# Refining a nanobody against a DUF5615 family PIN-like protein

The target is a DUF5615 family PIN-like protein from Thermomicrobium sp.: MQRTAGSPHVLAFLRDESAPKPLADWLERRGHRVVSLTELLPPGSPDDAVVAVAAREALIVLTCDQHFRDRQRHQHVAFLVLDIRPPQELIAIMERVVELIEAHSSWCQRNDHPFRATLTRNKYTVCR

The starting nanobody, numbered sequentially along its chain: QVQLVESGGGLVQAGGSLRLSCAASESLSSIFEIGWFRQAPGPEREFVATIRRNGGLTYYRNSVKGRFTISRDNAKNTVYLQMNNMKPEDTAVYYCAAEKKGKYALTSPFPYWGQGTQVTVSS

Predicted structure:
Amino acid sequence: MQRTAGSPHVLAFLRDESAPKPLADWLERRGHRVVSLTELLPPGSPDDAVVAVAAREALIVLTCDQHFRDRQRHQHVAFLVLDIRPPQELIAIMERVVELIEAHSSWCQRNDHPFRATLTRNKYTVCR
Amino acid sequence: QVQLVESGGGLVQAGGSLRLSCAASESLSSIFEIGWFRQAPGPEREFVATIRRNGGLTYYRNSVKGRFTISRDNAKNTVYLQMNNMKPEDTAVYYCAAEKKGKYALTSPFPYWGQGTQVTVSS
């Protein structure tokens, strides 16, 4: 039995309201999965609830809130923080780095390491 | 090693319905995510629908949302894909696939695959 011939590489994200719907749509067209935070939690839910559901459901928190990394540095949560200005360039920047993001996720799986990264216009940073 | 066996494929007319089954060799509670991919002639296999163990969170390819429903029966260790209002573009070999571990929000690539079942939608 061939286990992995033709198998797609698929990520699963939990997006908050700061991550715009066109980005979610773009990720889904590429074959990734995106869940809106409001599908899982009431509006205004505290960060602890967001972290808990992301961990339980094995989702990468996708957010444009650049302070998320600092607020959650002591939590065991996967995230991709986007600090891209102007926000109109978000998808274009993602297009340039999506293969790097996918390769990074494969490394995390192989090494039993949570996916943690920040992305600006000019830099993709793997976070510990 | 998880073994997956698909059944329920066949020929259906456009607008019709078909239900696929995927029997797993292990309890569904030990499988983090399980679901369906398909391969039409030419392109790579594409995601169709999956269901996660905890919470029952479901994912669907946009083109099948509202027409296809994934569900599970834990007592039978079986996952179902109910396909309604089928279209000729749904013609493909449908594969059941599973990911046993979902640690660190990674679900790819799926390591366990069934042998596939042919679904053909005629005009």
């Amino acid at each position: 039995m061939q286990r992995t011939a033709g198998s797609p590489h698929v990520l699963a994200f939990l997006r908050d309201e700061s991550a715009p719907k066109p980005l979610a749509d773009w990720l889904e067209r590429r074959g990734h999965r995106v869940v809106s935070l409001t599908e899982l939690l009431p509006p205004g839910s505290p960060d602890d609830a967001v972290v808990a559901v992301a961990a339980r459901e094995a989702l990468i928190v996708l957010t444009c809130d650049q302070h998320f990394r600092d607020r959650q540095r002591h939590q065991h949560v996967a995230f991709l923080v986007l600090d891209i200005r102007p926000p109109q360039e978000l998808i274009a920047i993602m297009e340039r780095v999506v293969e790097l993001i996918e390769a990074h996720s494969s490394w995390c799986q192989r090494n039993d390491h949570p996916f943690r990264a920040t992305l600006t216009r000019n830099k993709y940073t793997v976070c510990r | 090693q998880v073994q997956l066996v698909e059944s329920g494929g066949g020929l259906v007319q456009a607008g019709g319905s078909l239900r696929l089954s995927c029997a797993a060799s292990e309890s569904l509670s030990s499988i983090f995510e399980i679901g369906w991919f398909r391969q039409a002639p030419g392109p790579e296999r594409e995601f169709v629908a999956t269901i996660r163990r905890n919470g029952g969170l479901t994912y669907y390819r946009n083109s099948v949302k509202g027409r296809f429903t994934i569900s599970r029966d834990n007592a039978k260790n079986t996952v179902y894909l109910q396909m309604n209002n089928m279209k000729p573009e749904d013609t493909a070999v449908y594969y059941c696939a599973a990911e046993k571990k979902g640690k660190y929000a990674l679900t790819s690539p799926f390591p366990y695959w069934g042998q596939g079942t042919q679904v053909t939608v005629s005009s």

Every structure and binding outcome here is a computed prediction rather than a measurement.

## Round 1: Does the L106T, S108T, P109E variant hold on to the target more tightly?

Seemingly yes, and by a large predicted margin. The starting design has no convincing placement on the target, but with these substitutions in CDR3, the third binding loop, it settles into one.

The binder's T108 pairs backbone to backbone with the target's V10, rests against H9 and S105, and hydrogen-bonds to S105 and, through its backbone, to Q109. Next door, the binder's E109 hydrogen-bonds to the target's H9 and S106 and forms a salt bridge with R110. Its backbone also bonds to the target's Q109, something proline, with no amide hydrogen, is less equipped to do. The binder's T106 lies against the target's C108 and Q109.

The substitutions arrive together, so none can claim the gain alone. All carry forward, and this variant becomes the reference, the design that later rounds must beat.

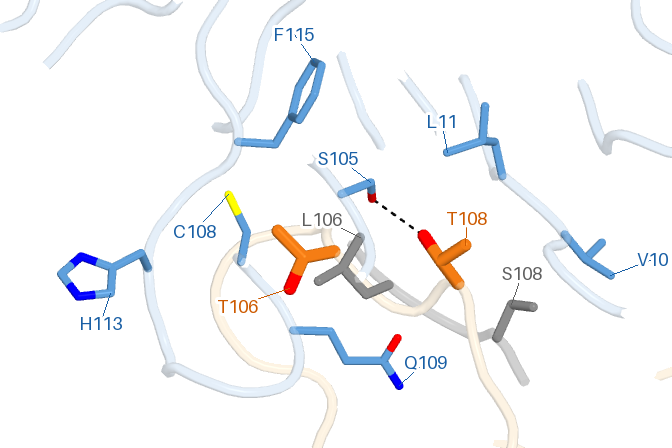
S108T and L106T near the target's V10, S105, C108 and Q109, with old side chains in gray, new ones in orange and target residues in blue. These views use one predicted model apiece and draw its polar contacts as dashes; the discussion ignores those that don't recur across predictions.

## Round 2: Does E99D strengthen the binder's hold?

No, predicted binding gets much weaker. In the reference, E99 in CDR3 hydrogen-bonds to the target's Q109. Aspartate has the same charge but is one carbon shorter, and it only grazes that residue.

The binder also shifts. Despite some new CDR3 contacts, its framework residues F37 and F47 come away from the target's V10. Perhaps a negative charge is costly here when it cannot reach a partner. E99 stays for the next round.

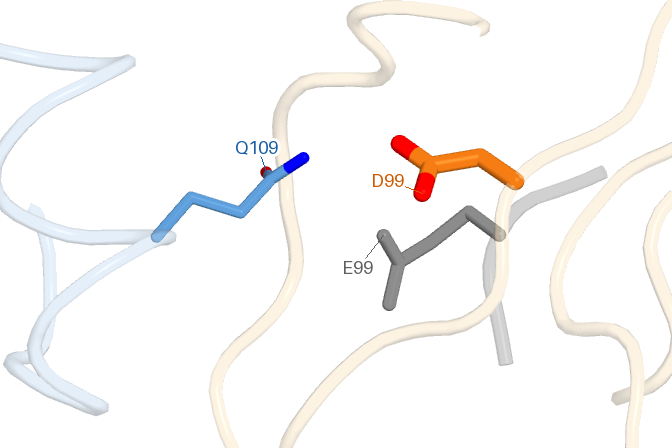
E99D beside the target's Q109.

## Round 3: K101H, G102L and Y104N: keep or toss?

Toss; predicted binding worsens sharply, and the variant finds no reliable position on the target.

In the reference CDR3, K101 forms a salt bridge with the target's D112, G102 brushes A58, and Y104 lies against H76, D112, H113 and P114. Histidine is shorter than lysine and mostly neutral, leucine adds bulk where glycine allowed a flexible backbone, and asparagine cannot cover the surface of an aromatic ring. Any of these could be responsible.

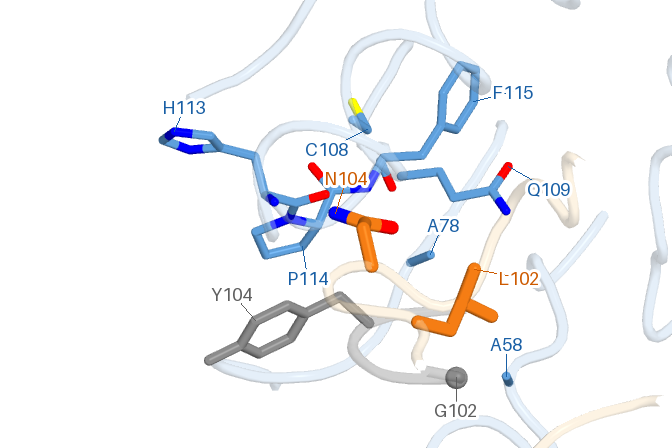
Y104N and G102L laid onto the reference's pose, near the target's A58, H113 and P114.

## Round 4: Would the T50I, Y104N, E109K variant bind better or worse than the reference?

Much worse, by prediction, with no dependable binding pose.

The binder's T50, in CDR2, hydrogen-bonds to the target's R33, which an isoleucine side chain cannot do. Y104N again removes the ring that covers the target's H76 and P114. E109K puts a positive charge where glutamate paired with the target's R110, inviting repulsion. Y104N is a suspect in this round and the previous one, but neither isolates it. The reference stands.

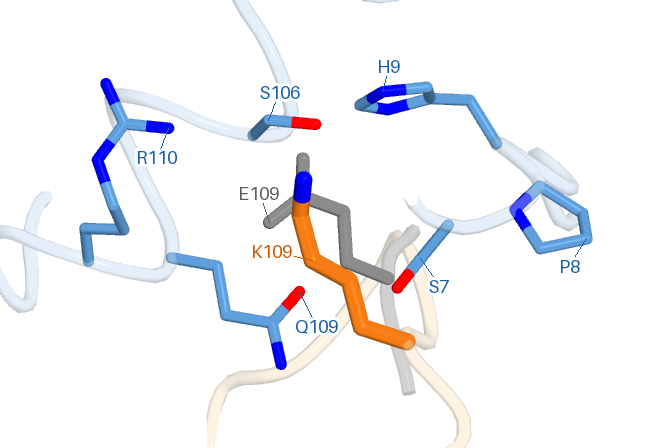
E109K near the target's H9, S106, Q109 and R110.

## Round 5: Would swapping in T108K improve on the reference?

No, it is a major predicted setback. This substitution alone leaves the binder without a credible pose.

The binder's T108 sits between the target's H9 and S105, close enough for its backbone to pair with V10. A long, charged lysine probably cannot fit without pulling those backbones apart, and it gives up the hydroxyl suited to bonding with S105. Threonine stays.

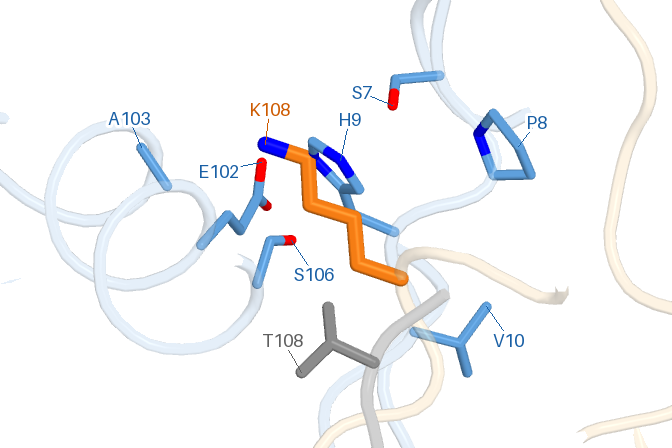
T108K laid onto the reference's pose, near the target's H9, V10, E102 and S106.

## Round 6: Does the F32L, Y59K, A105V variant grip the target more tightly?

Seemingly not; its modelled grip loosens drastically, and no trustworthy pose remains.

Each loop takes a substitution. In the reference, F32 in CDR1 leans on the target's E57 and A58, Y59 in CDR2 on R33 and V35, and A105 in CDR3 on A58, L59 and A78. Leucine loses the flat ring, lysine brings a positive charge toward the target's R33, and valine may crowd a spot that fits alanine. Their effects cannot be separated, and none is kept.

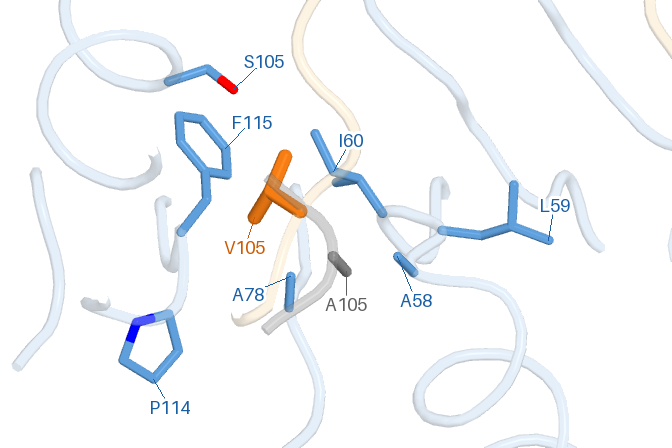
A105V laid onto the reference's pose, among the target's A58, L59, I60 and A78.

## Round 7: Does E99N strengthen the hold on the target?

Yes, it strengthens predicted binding. Like aspartate in round 2, asparagine loses the hydrogen bond to the target's Q109 and makes only a glancing contact, so that bond is evidently dispensable.

The gains lie further along CDR3. The backbones of the binder's K103 and Y104 now hydrogen-bond to the target's D112, and K101 settles against A58. Meanwhile, the binder's Y59 leaves the target's V35, and its A105 leaves L59.

Asparagine and aspartate are nearly the same size, which points to charge as the difference. A neutral side chain may let the loop sit more comfortably near the acidic D112. E99N joins the reference.

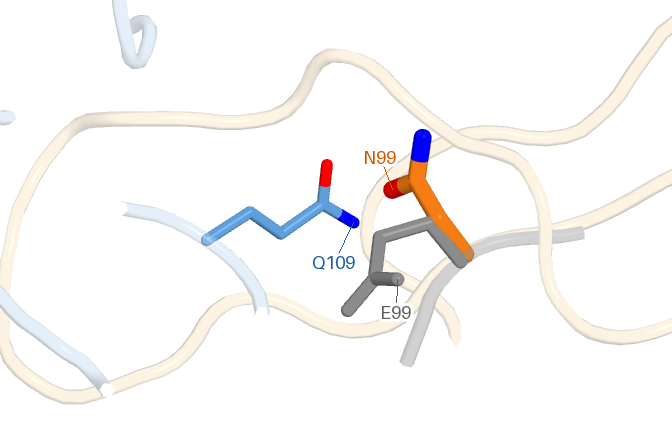
E99N beside the target's Q109.

## Round 8: K101N, Y104P and E109D: keep or toss?

Toss; predicted binding falls steeply, and the binder has no convincing placement.

K101N shortens a side chain that rests on the target's A58. E109D shortens the acid that reaches the target's S106 and R110. Y104P removes the ring lying against the target's H76, D112 and P114, and proline also cannot donate a backbone hydrogen bond, which may disrupt the link to D112. That makes Y104P chemically the most drastic, though this round cannot single it out.

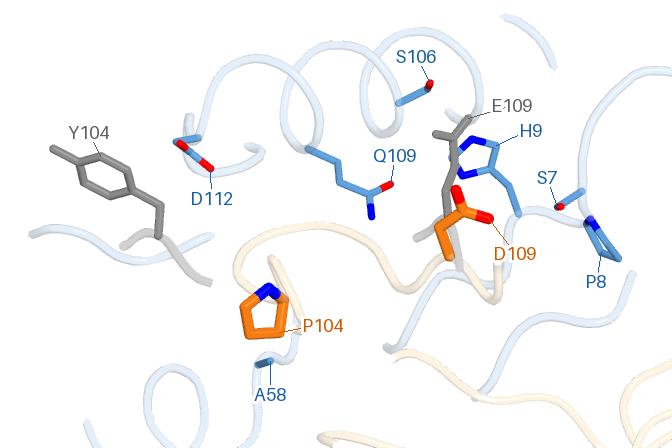
E109D and Y104P near the target's H9, A58, S106 and D112.

## Round 9: Is the T108Q variant a better or worse candidate to order?

Far worse; predicted binding drops, and the pose again becomes unreliable.

In the reference, the binder's T108 is enclosed by the target's H9, L11, S105 and S106. Glutamine is neutral and can hydrogen-bond, yet it fares as poorly as lysine did. Both are long, so the likelier problem is size and shape rather than charge. The reference keeps its compact threonine.

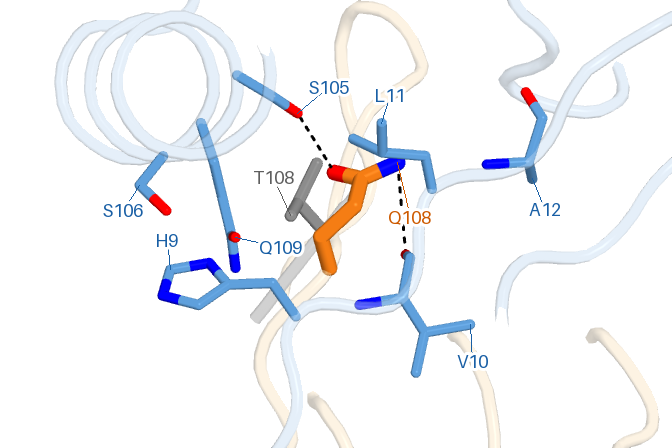
T108Q among the target's H9, V10, L11, S105 and S106.

## Round 10: Would replacing the reference with the T106L variant be an improvement?

No, it is a predicted setback. This substitution restores the starting residue.

In the current reference, the binder's T106 only skims the target's A78, S105, Q109 and F115. Leucine makes firmer contact with the target's C108 and Q109, and the binder's Y59 regains V35. However, the binder's F32 loses the target's E57, and its K101 loses A58.

The larger side chain may gain local contact by nudging the loops away from that patch. T106 stays, and this reversal suggests it contributed to the gain in round 1.

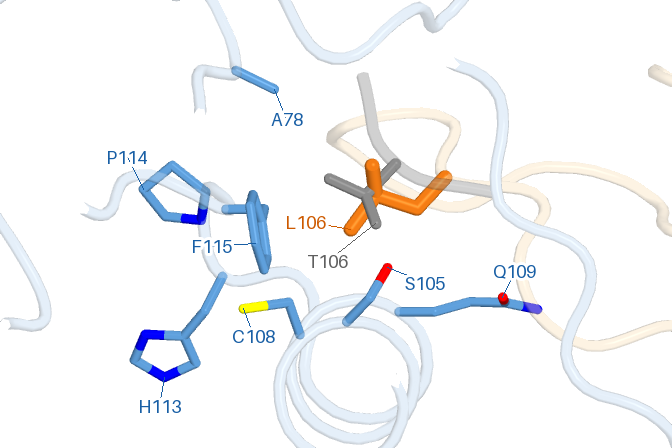
T106L near the target's A78, S105, C108, Q109 and F115.

## Round 11: Does the E109D variant hold on more tightly?

Seemingly not; its predicted grip stays similar. The shorter aspartate loses the salt bridge with the target's R110, but keeps the hydrogen bond to S106 and the backbone bond to Q109. It also bonds to the target's H9, while the binder's Y59 picks up V35.

The salt bridge therefore looks optional when other contacts compensate, and the loss in round 8 more likely involves K101N or Y104P. With nothing gained, E109 remains.

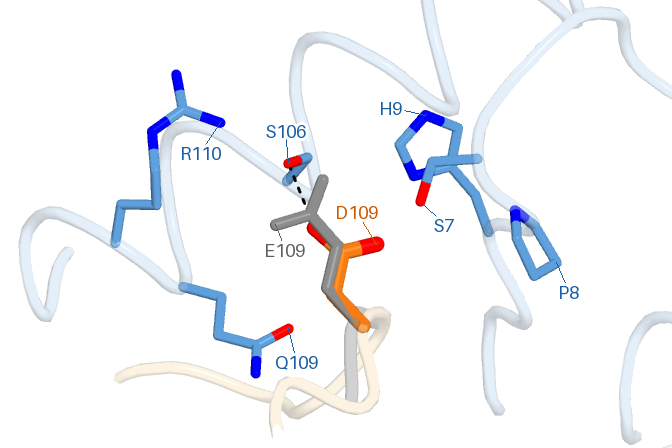
E109D near the target's H9, S106, Q109 and R110.

## Round 12: Does F110I strengthen the interaction?

No, predicted binding becomes far weaker, and no dependable pose is found.

The binder's F110, in CDR3, has only marginal contact with the target's R33, so its contacts do not explain the result. The ring may support the loop's own shape in a way that branched isoleucine cannot. Phenylalanine is retained.

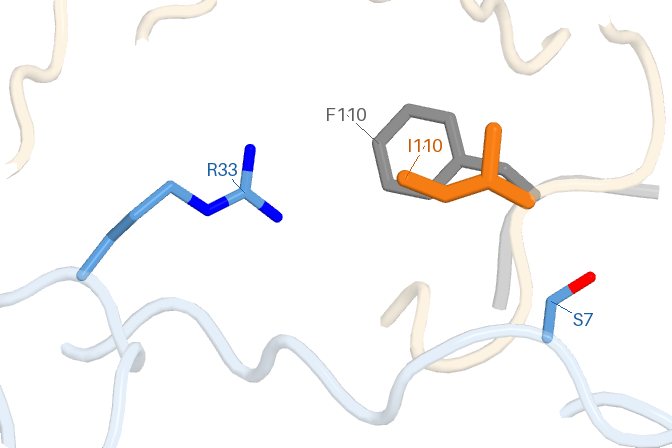
F110I near the target's S7 and R33.

## Round 13: R52V: keep or toss?

Keep; predicted binding improves. The binder's R52, in CDR2, hydrogen-bonds to the backbone of the target's E57, but it also sits close to the target's R33, another positive charge.

Valine gives up that bond and scarcely reaches E57, but it removes the like-charge pairing. Elsewhere, the binder's framework K65 gains a salt bridge with the target's E28, while its T108 loses contact with L11. Relieving the repulsion is plausibly worth more than the lost bond. R52V enters the reference.

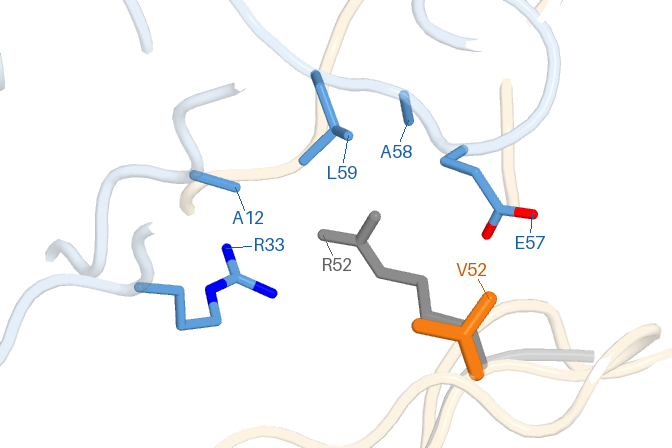
R52V near the target's R33, E57, A58 and L59.

## Round 14: Would the E33Y, V52T, K101L variant bind better or worse?

Worse; predicted binding drops. The binder's E33, in CDR1, forms a salt bridge with the target's R33, whereas tyrosine lies against that arginine and hydrogen-bonds to the backbone of E57. The binder's new T52 bonds to the target's E57 too. K101L trades contact with the target's A58 and a hydrogen bond to the A55 backbone for contact with Q109.

The binder's N54 gains a hold on the target's R56, but its K65 loses the salt bridge with E28, and its T107 loses a backbone bond to R33. The new contacts apparently do not repay these losses, though no single substitution can be blamed. None is carried forward.

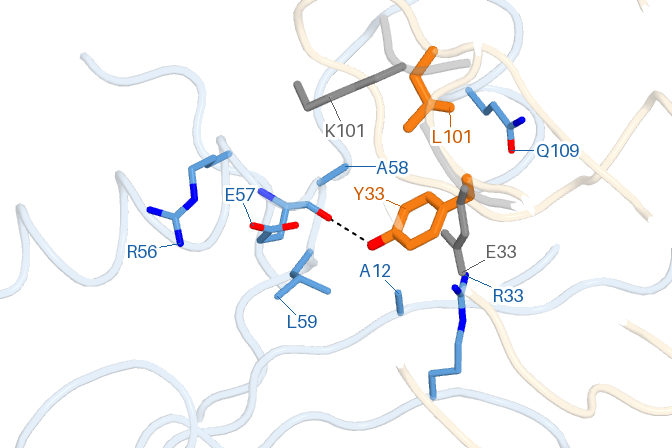
E33Y and K101L near the target's R33, E57, A58 and Q109.

## Round 15: Would swapping in F32Y improve our binder?

No, the prediction is a step back. The binder's F32 rests on the target's E57 and A58. Tyrosine keeps the contact with A58, and its hydroxyl hydrogen-bonds to the target's backbone at E57 and A58.

However, the binder's K101 loses its bond to the target's A55 backbone, and its Y104 comes off P114. Accommodating the hydroxyl may displace CDR3 enough to outweigh the benefit, so F32 stays.

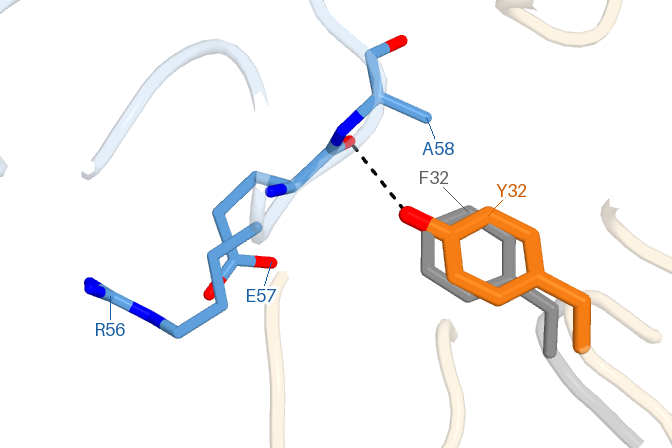
F32Y beside the target's R56, E57 and A58.

## What this target wants from a binder

The best design is the reference from round 13, carrying R52V, E99N, L106T, S108T and P109E. It has a confidently modelled interface and is predicted to bind far better than the start.

Its sequence is: QVQLVESGGGLVQAGGSLRLSCAASESLSSIFEIGWFRQAPGPEREFVATIVRNGGLTYYRNSVKGRFTISRDNAKNTVYLQMNNMKPEDTAVYYCAANKKGKYATTTEFPYWGQGTQVTVSS

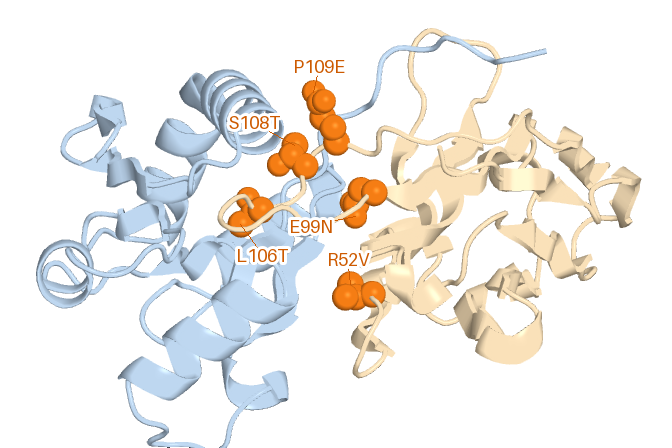
The final complex, with the target in pale blue, the binder in pale orange and side chains that differ from the start as orange spheres.

The predictions favor an interface carried mainly by CDR3. Binder position 108 calls for a compact threonine that reaches the target's S105 while its backbone pairs with V10. Position 109 accepts glutamate or aspartate near the target's H9 and S106. Threonine is preferred over leucine at 106, where it ends up against the target's A58, L59 and I60, and neutral asparagine is preferred over either acid at 99.

The favored design also keeps phenylalanines at binder positions 32 and 110. Its Y104 covers the target's H76, D112 and P114, and its K101 reaches A55 and A58, although neither was changed alone. Framework residues complete the surface, with F37, R45, F47 and W113 around the target's P8 and V10.

Near the target's R33, the predictions favor a neutral valine over arginine at binder position 52, with the binder's E33 supplying the opposite charge. They argue against long side chains at 108, aspartate at 99, isoleucine at 110, and extra bulk or hydroxyls that gain a local contact while costing others across the interface.